Side-chain replacements in a nanobody directed at a viral NADAR domain

The site on this target, a NADAR domain-containing protein from an unclassified Weaselvirus, posed a problem of mixed chemistry. Acidic and basic side chains lay among a few nonpolar ones, so a binder had to accommodate charged groups that are costly to strip of water while also finding surface to pack against. The starting binder was a 113-residue nanobody (VHH). All structures here were predicted, and every outcome rests on interface scores computed from them, not on measurement.

Target sequence: MFRKENFFLSNFYPARVEYEGKVYETSEHAFQAAKTLDEDEREWVRLADGPKEAKARGRKVTLRPDWDERIATKQMAKILKSKFSDPELREKLLATGGKTLIEGNYWHDNKWGVCLCEKCPGEGTNTLGMILSMIRMMIKNAS

Starting nanobody sequence: DVQLQASGGGSVQAGGSLRLSCVASQNIFSFISMGWYRQVPGSQRERVALILDRSLGYAGSVEGRFTISRDNAKNSIYLQMNNLKPEDSAVYYCRANKRRIYWGQGTQVTVSS

Here is the predicted structure of the unmutated complex.
């Protein structure tokens, strides 16, 4: 989990995210809304009281027919590019330098992050960290 | 830093009305969202109303009775509270989202039977 001075890397961090013509309060809201093509469900998720509620609502939406790991990763990348177009967040991301960004957890998420519990081997794919590192590189190369 | 100053609380009989105001120290046009929360001692703050872009959101318990509005020229949001009930008694907080979450000082609303 991204905490303290690195909390801005978390999908739960308050940030202006523009996704497919709408503004979201966090990247979690946007990602959960991206799971459905139904505009009423998207609005329901968008107006959730916090990212935890957005995640809960996202579990109840009508999944778009093409929803899979590849599509999910593609939407997350679009969403995070929008999040880090904000000048302050952009500078904070660059300030992490060349450090490896790992989204650690203890609830067995080895897709988006790396589970650090004693049962898991610490070899999660860390997809969230990989996307963040890619965006950091893209920002650095564009300056 | 954003400073938020909430006002307009007070005591009212059930069925009455109050209007809360919240003035921001900065231009609220740049804010992601603003809203009103309330808290009864011993409970977590609950969101009562939200303005996000041009969309409004309300807690189910206040829908139809409360109206949130925004005046960008005055850097203010308002909460019009009609048909107040004793269960609406709480400390009401203004909240702004400008990358960080900012809270105003609470204003007490007391609704007596």
């Amino acid at each position: 989990m991204f905490r303290k001075e690195n909390f801005f890397l978390s999908n739960f961090y308050p940030a202006r995210v523009e996704y497919e013509g709408k503004v979201y309060e966090t990247s979690e809201h946007a990602f959960q809304a991206a799971k459905t093509l139904d505009e009423d469900e998207r609005e329901w998720v968008r107006l959730a009281d916090g990212p935890k509620e957005a995640k809960a609502r996202g579990r109840k939406v009508t999944l778009r027919p093409d929803w899979d790991e590849r599509i999910a990763t593609k939407q997350m990348a679009k969403i995070l590019k929008s999040k880090f177009s904000d000048p302050e967040l952009r500078e904070k991301l660059l300030a992490t330098g060349g450090k490896t960004l790992i989204e650690g957890n203890y609830w067995h998420d080895n897709k988006w992050g790396v589970c650090l519990c004693e049962k898991c081997p610490g070899e999660g794919t860390n997809t969230l960290g990989m996307i963040l590192s890619m965006i950091r590189m893209m920002i650095k190369n564009a300056s | 830093d954003v400073q938020l100053q909430a006002s307009g609380g007070g005591s009212v009989q059930a069925g009455g009305s109050l209007r809360l105001s919240c003035v921001a120290s900065q231009n609220i046009f740049s804010f992601i969202s603003m809203g009103w929360y309330r808290q009864v001692p011993g409970s977590q703050r609950e969101r009562v109303a939200l303005i996000l872009d041009r969309s409004l959101g309300y807690a189910g318990s206040v829908e139809g009775r409360f109206t949130i509005s925004r005046d960008n020229a005055k850097n203010s949001i308002y909460l019009q509270m009609n048909n107040l009930k004793p269960e609406d008694s709480a400390v009401y907080y203004c909240r702004a989202n400008k990358r960080r979450i900012y809270w105003g000082q609470g204003t007490q609303v007391t609704v007596s039977s």

Residues were numbered sequentially along each chain, not by an antibody scheme. In the starting model, the target's strand-adjacent loop residue Glu25 was hydrogen-bonded by the nanobody's Ser33 and Asn97 and formed a salt bridge with its Arg95. CDR2 lay against the target's helical residues Glu43, Arg46 and Leu47, while CDR3 reached Pro14, Asp86 and Glu88. From the framework, Tyr37 bonded to target Asp49, and Arg47 to the backbone of target Leu47 and Ala48. Each mutant was built on the current lead, initially this design, and compared with it.

Mutant 1. Ser33Thr in CDR1 was combined with Leu56Met in CDR2. Ser33 had packed against and hydrogen-bonded to target Glu25, whereas Leu56 had only grazed target Leu47. The mutant scored far below the current lead and gave no reliable binding pose. Threonine keeps the hydroxyl but adds a methyl group that may have crowded Glu25, although the two replacements could not be separated.

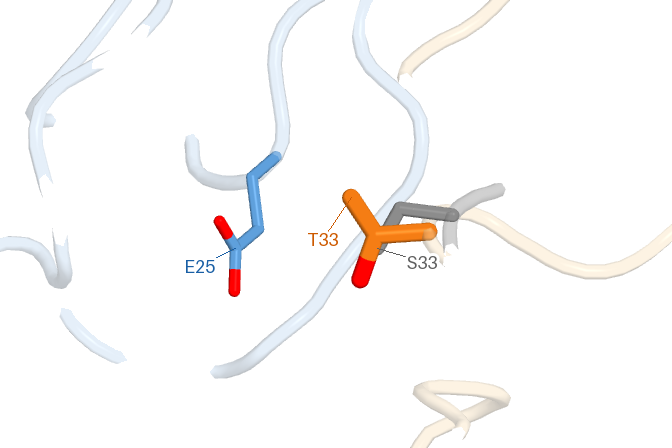
Ser33Thr beside target Glu25, with the old side chain in gray, the new one in orange and target residues in blue. The close-ups each come from a single predicted structure, whose polar contacts are dashed; some don't hold up in repeat predictions, and the text doesn't count them.

Mutant 2. Leu52Tyr in CDR2 was paired with Arg99Tyr in CDR3. Leu52 had rested on target Glu25, Arg46 and Leu47, and Arg99 had formed salt bridges with Asp86 and Glu88 while touching Leu89. The score fell far below that of the current lead, and the nanobody could not be placed with confidence. Either added bulk at position 52 or lost charge at position 99 could have been responsible.

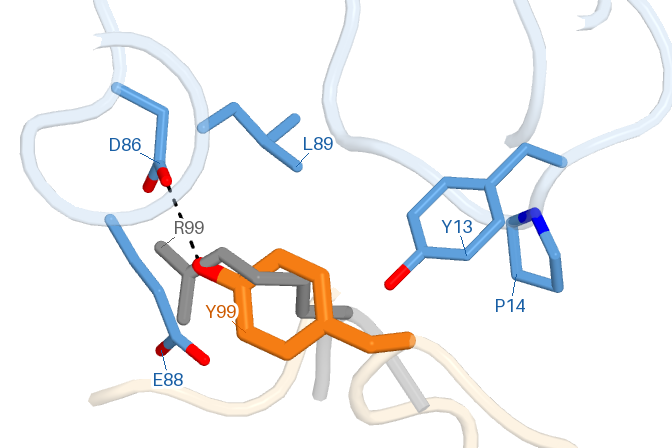
Arg99Tyr with target Tyr13, Pro14, Asp86, Glu88 and Leu89.

Mutant 3. Asn97Ser replaced a CDR3 amide that had hydrogen-bonded to target Glu25. This single replacement scored far below the current lead, leaving no dependable model of the complex. Serine can also donate a hydrogen bond, but it was perhaps too short to reach the target from this position.

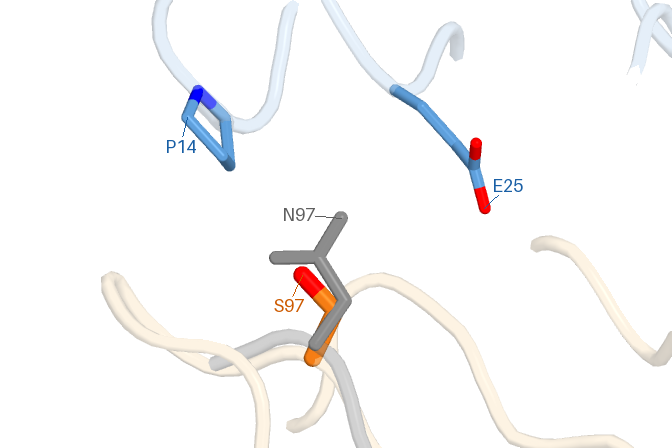
Asn97Ser with target Pro14 and Glu25.

Mutant 4. Ser33Asn substituted an amide for the CDR1 hydroxyl that bonded to target Glu25. The mutant scored below the current lead, and its pose was uncertain. Since asparagine is also a donor, the difficulty probably lay in its greater size or different bonding geometry.

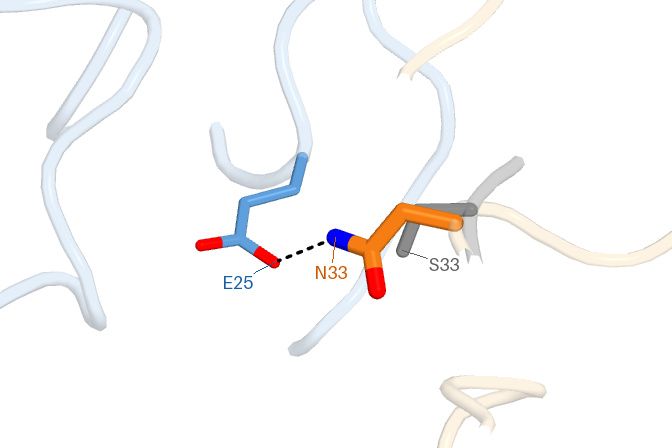
Ser33Asn next to target Glu25.

Mutant 5. Two CDR2 leucines were changed, by Leu50Tyr and Leu52Asn. Leu50 had made only marginal contact with target Glu25 and Leu47, while Leu52 had packed against both and against Arg46. Together the replacements scored far below the current lead, and no convincing pose emerged. Asparagine may have removed useful nonpolar surface, or tyrosine may have lacked room.

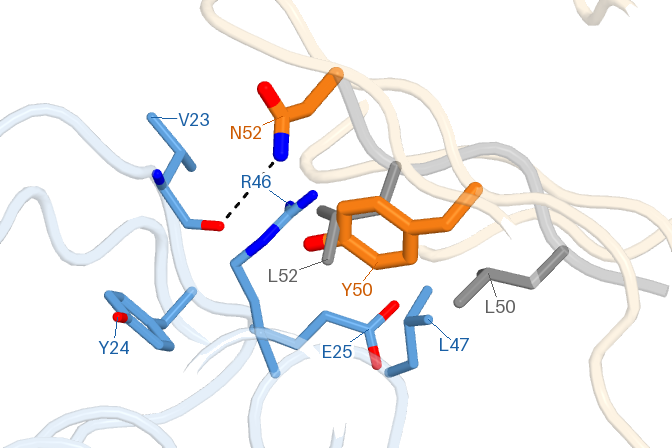
Leu52Asn and Leu50Tyr with target Val23, Tyr24, Glu25, Arg46 and Leu47.

Mutant 6. Gly57Ser added a side chain at a CDR2 position that had made no consistent contact with the target. It scored above the current lead and took its place. Ser57 now packed against target Leu47, which suggested that a small side chain could fill space at the edge of the helix. Serine may also have made the loop less flexible than glycine did.

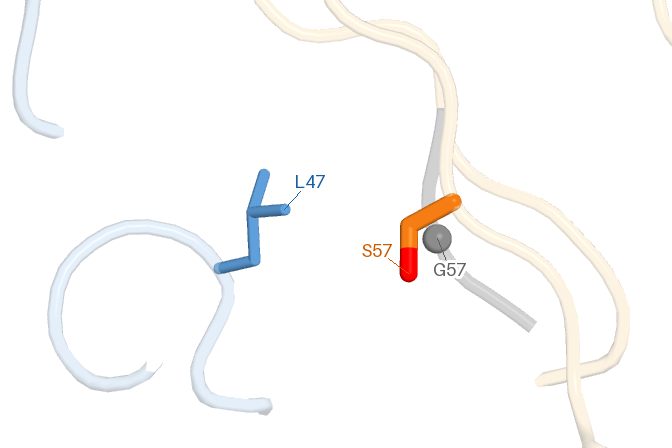
Gly57Ser beside target Leu47.

Mutant 7. Ile32Glu put a negative charge in CDR1, where isoleucine had packed against target Ala15, Arg16 and Glu25. The resulting score was below that of the current lead. Glu32 retained contact only with Arg16. The likely costs were the loss of nonpolar packing and the placement of a second carboxylate near Glu25.

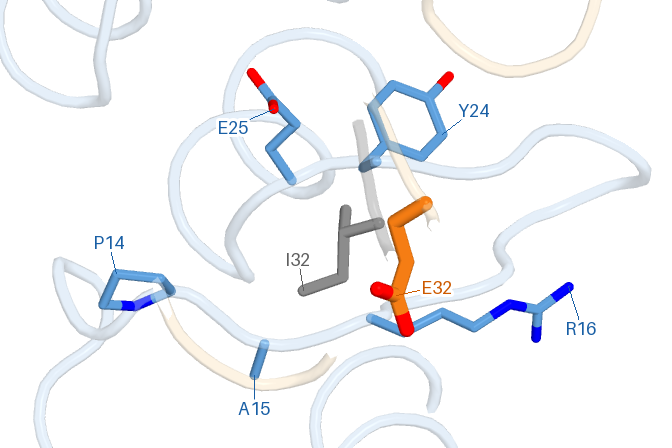
Ile32Glu with target Pro14, Ala15, Arg16, Tyr24 and Glu25.

Mutant 8. Leu52Phe enlarged the CDR2 side chain that sat against target Glu25, Arg46 and Leu47. This mutant scored far below the current lead and yielded no trustworthy pose. Because phenylalanine is also nonpolar, the result pointed to shape: a rigid ring apparently did not fit where branched leucine had.

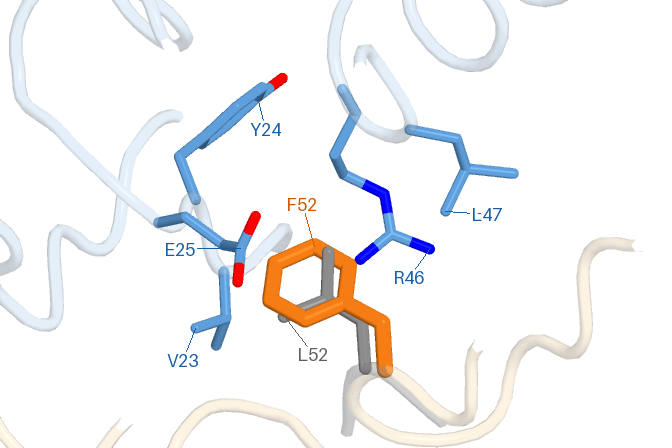
Leu52Phe among target Val23, Tyr24, Glu25, Arg46 and Leu47.

Mutant 9. Ile32Leu in CDR1 was combined with Ser57Tyr in CDR2. Ile32 had touched target Ala15, Arg16 and Glu25, and Ser57 had touched Leu47. The pair scored below the current lead. Leu32 kept Arg16 and Glu25 but lost Ala15, and Tyr57 made no persistent contact. The nanobody's Leu52 also lost its packing on Leu47, while Arg99 gained a backbone hydrogen bond to target Tyr13. Reduced coverage of Leu47 was a plausible cause, but neither replacement was tested alone.

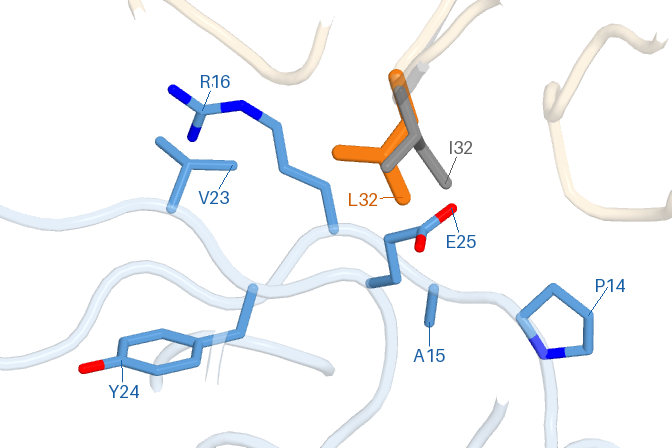
Ile32Leu with target Pro14, Ala15, Arg16, Val23, Tyr24 and Glu25.

Mutant 10. Arg99Tyr was now tested by itself, removing the CDR3 salt bridges to target Asp86 and Glu88. It scored about level with the current lead, which was retained. Tyr99 hydrogen-bonded to Asp86, packed against Ala15 and made a backbone hydrogen bond with Tyr13, apparently offsetting the lost ion pairs. This made Leu52Tyr the likelier cause of the drop in mutant 2, although the lead had since acquired Ser57.

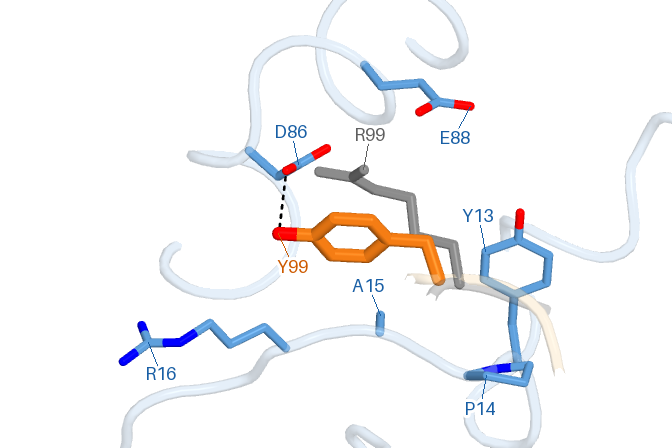
Arg99Tyr with target Tyr13, Pro14, Ala15, Arg16, Asp86 and Glu88.

Mutant 11. Phe31Ile and Ile32Phe exchanged two neighboring CDR1 side chains. Phe31 had made no regular target contact, whereas Ile32 had packed against Ala15, Arg16 and Glu25. Scoring above the current lead, the double mutant was carried forward. Ile31 stayed off the target, but Phe32 kept all three partners and also reached Val23. Elsewhere in the nanobody, Ser33 gained packing on Glu25, Arg99 gained packing on Asp86 and a backbone hydrogen bond to Tyr13, and Leu52 lost contact with Leu47. The broader ring at position 32 offered a reasonable explanation, but an effect of Ile31 on the loop could not be excluded.

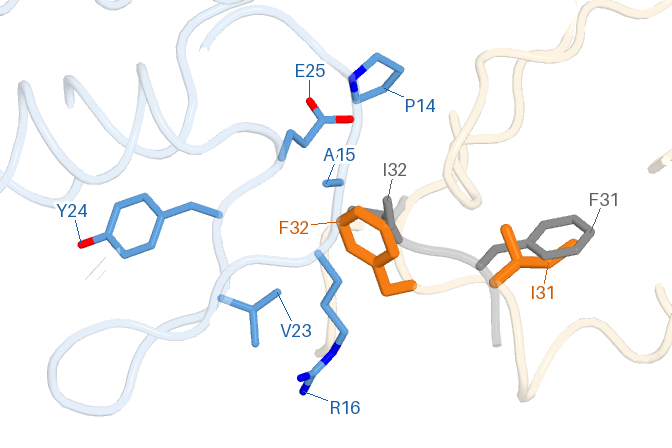
Ile32Phe and Phe31Ile with target Pro14, Ala15, Arg16, Val23, Tyr24 and Glu25.

Mutant 12. Ser33Tyr in CDR1 was paired with Asp53Met in CDR2. Ser33 had bonded to target Glu25, and Asp53 had lain against Val23. The combination scored far below the current lead, with no well-defined pose. A tyrosine ring was probably too large for a position that had not accommodated asparagine, though the methionine may have contributed.

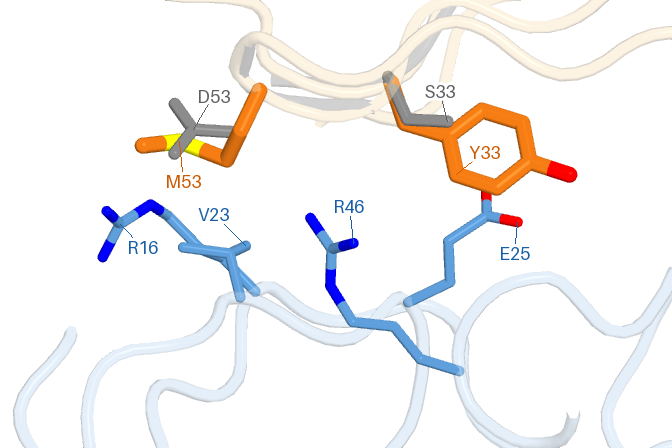
Ser33Tyr and Asp53Met, laid onto the current lead's pose, with target Arg16, Val23, Glu25 and Arg46.

Mutant 13. Phe32Glu replaced the CDR1 ring that covered target Ala15, Arg16, Val23 and Glu25. Its score came in far below the current lead's. Glu32 formed a salt bridge with Arg16 but lost the other three partners. The nanobody's Leu52 regained Leu47 and Ser55 bonded to Glu43, while Arg99 lost its packing on Asp86. As mutant 7 had suggested, pairing with Arg16 seemed a poor substitute for nonpolar coverage of this patch.

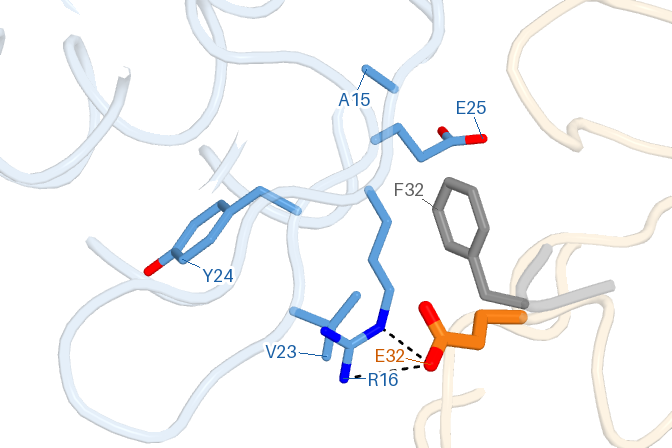
Phe32Glu with target Ala15, Arg16, Val23, Tyr24 and Glu25.

Mutant 14. Ser33Asn was revisited in the lead carrying Ile31, Phe32 and Ser57, where the serine still packed against and bonded to target Glu25. It scored far below the current lead, again without a reliable pose. The changes to the neighboring residues had apparently not made room for an amide.

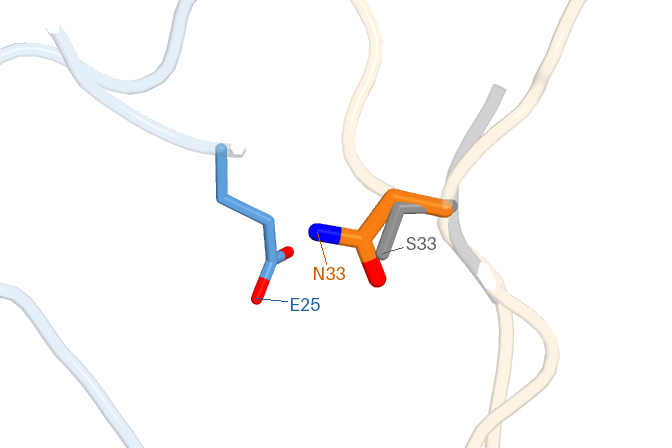
Ser33Asn, laid onto the current lead's pose, beside target Glu25.

Mutant 15. Ser57Lys placed a long, positively charged side chain in CDR2, where serine had packed against target Leu47. The replacement scored far below the current lead. Lys57 still touched Leu47, so the contacts did not account for the drop.

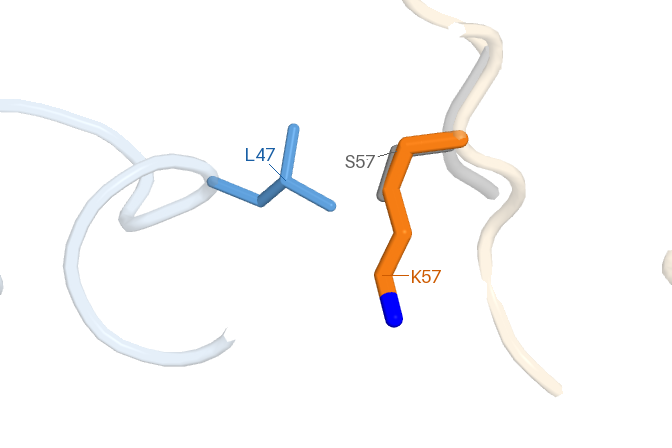
Ser57Lys beside target Leu47.

Mutant 16. Asn97Phe exchanged a CDR3 amide, which had touched target Pro14 and hydrogen-bonded to Glu25, for an aromatic ring. The mutant scored above the current lead and succeeded it. Phe97 packed against Pro14, Ala15 and Glu25. The nanobody's Leu52 recovered Leu47 and Ser55 bonded to Glu43, whereas Phe32 lost Ala15, Ser33 lost its packing on Glu25, and Tyr37 lost its bond to Asp49. Covering the Pro14 and Ala15 loop appeared to be worth more than the amide's hydrogen bond, perhaps because Ser33 and Arg95 still satisfied the Glu25 carboxylate.

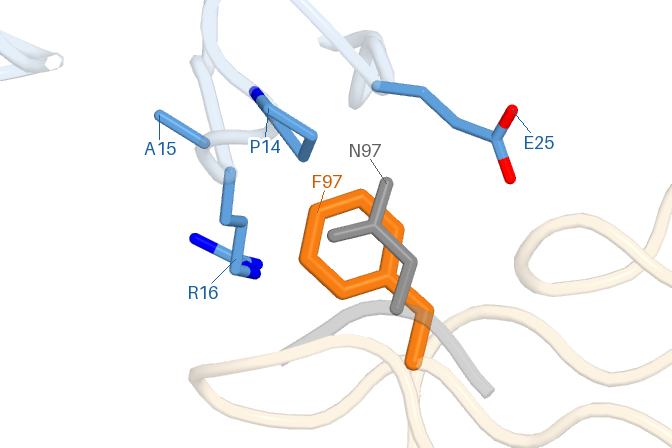
Asn97Phe with target Pro14, Ala15, Arg16 and Glu25.

Mutant 17. Phe97Ser removed the CDR3 ring from target Pro14, Ala15 and Glu25. The score dropped far below that of the current lead, and the binding pose became unreliable. Together with mutant 3, this suggested that position 97 needed enough size to reach the target, which asparagine and phenylalanine had and serine lacked.

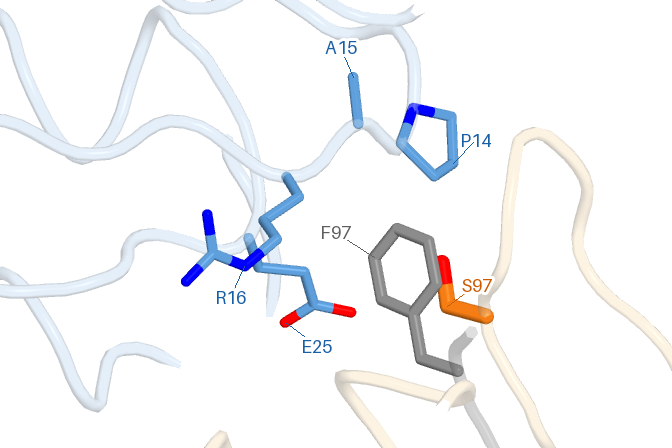
Phe97Ser with target Pro14, Ala15, Arg16 and Glu25.

The best design overall was mutant 16, which carried Phe31Ile, Ile32Phe, Gly57Ser and Asn97Phe. It scored far above the starting nanobody, and its interface was predicted with confidence.

Final nanobody sequence: DVQLQASGGGSVQAGGSLRLSCVASQNIFSIFSMGWYRQVPGSQRERVALILDRSLSYAGSVEGRFTISRDNAKNSIYLQMNNLKPEDSAVYYCRAFKRRIYWGQGTQVTVSS

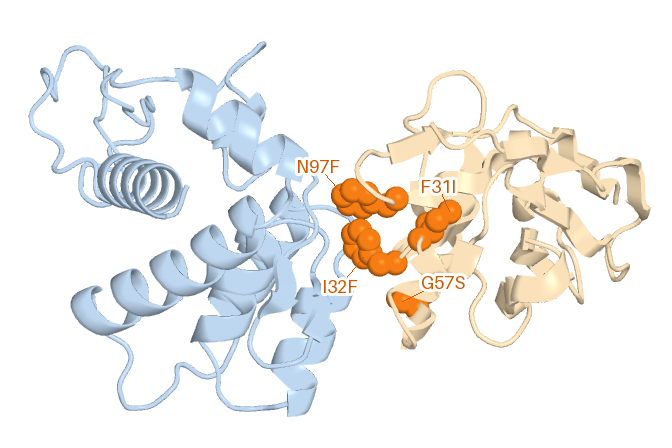
The whole final complex, with the target in pale blue, the nanobody in pale orange and the side chains that differ from the start as orange spheres.

Taken together, the predictions favored a binder that met target Glu25 with compact polar contacts and covered the surface around it with aromatic rings. Ser33 and Arg95 supplied the hydrogen bond and salt bridge, and every larger residue tried at position 33, alone or in a pair, scored lower. Phenylalanine was favored at position 97, over target Pro14 and Ala15, and at position 32, over Arg16 and Val23, although the latter was introduced only alongside Ile31. Against the target's Arg46 and Leu47, the models preferred leucine at position 52 and a small serine at 57. Position 99 was more permissive, with arginine and tyrosine scoring similarly near Asp86 and Glu88. The nanobody's Arg47, Asp53, Ser55, Arg95 and Ile101 also contacted the target in the final model, but none was varied alone, so their importance remained untested. The changes to avoid, on these predictions, were added bulk at position 33, a ring at 52, glutamate at 32, lysine at 57 and a side chain as short as serine at 97.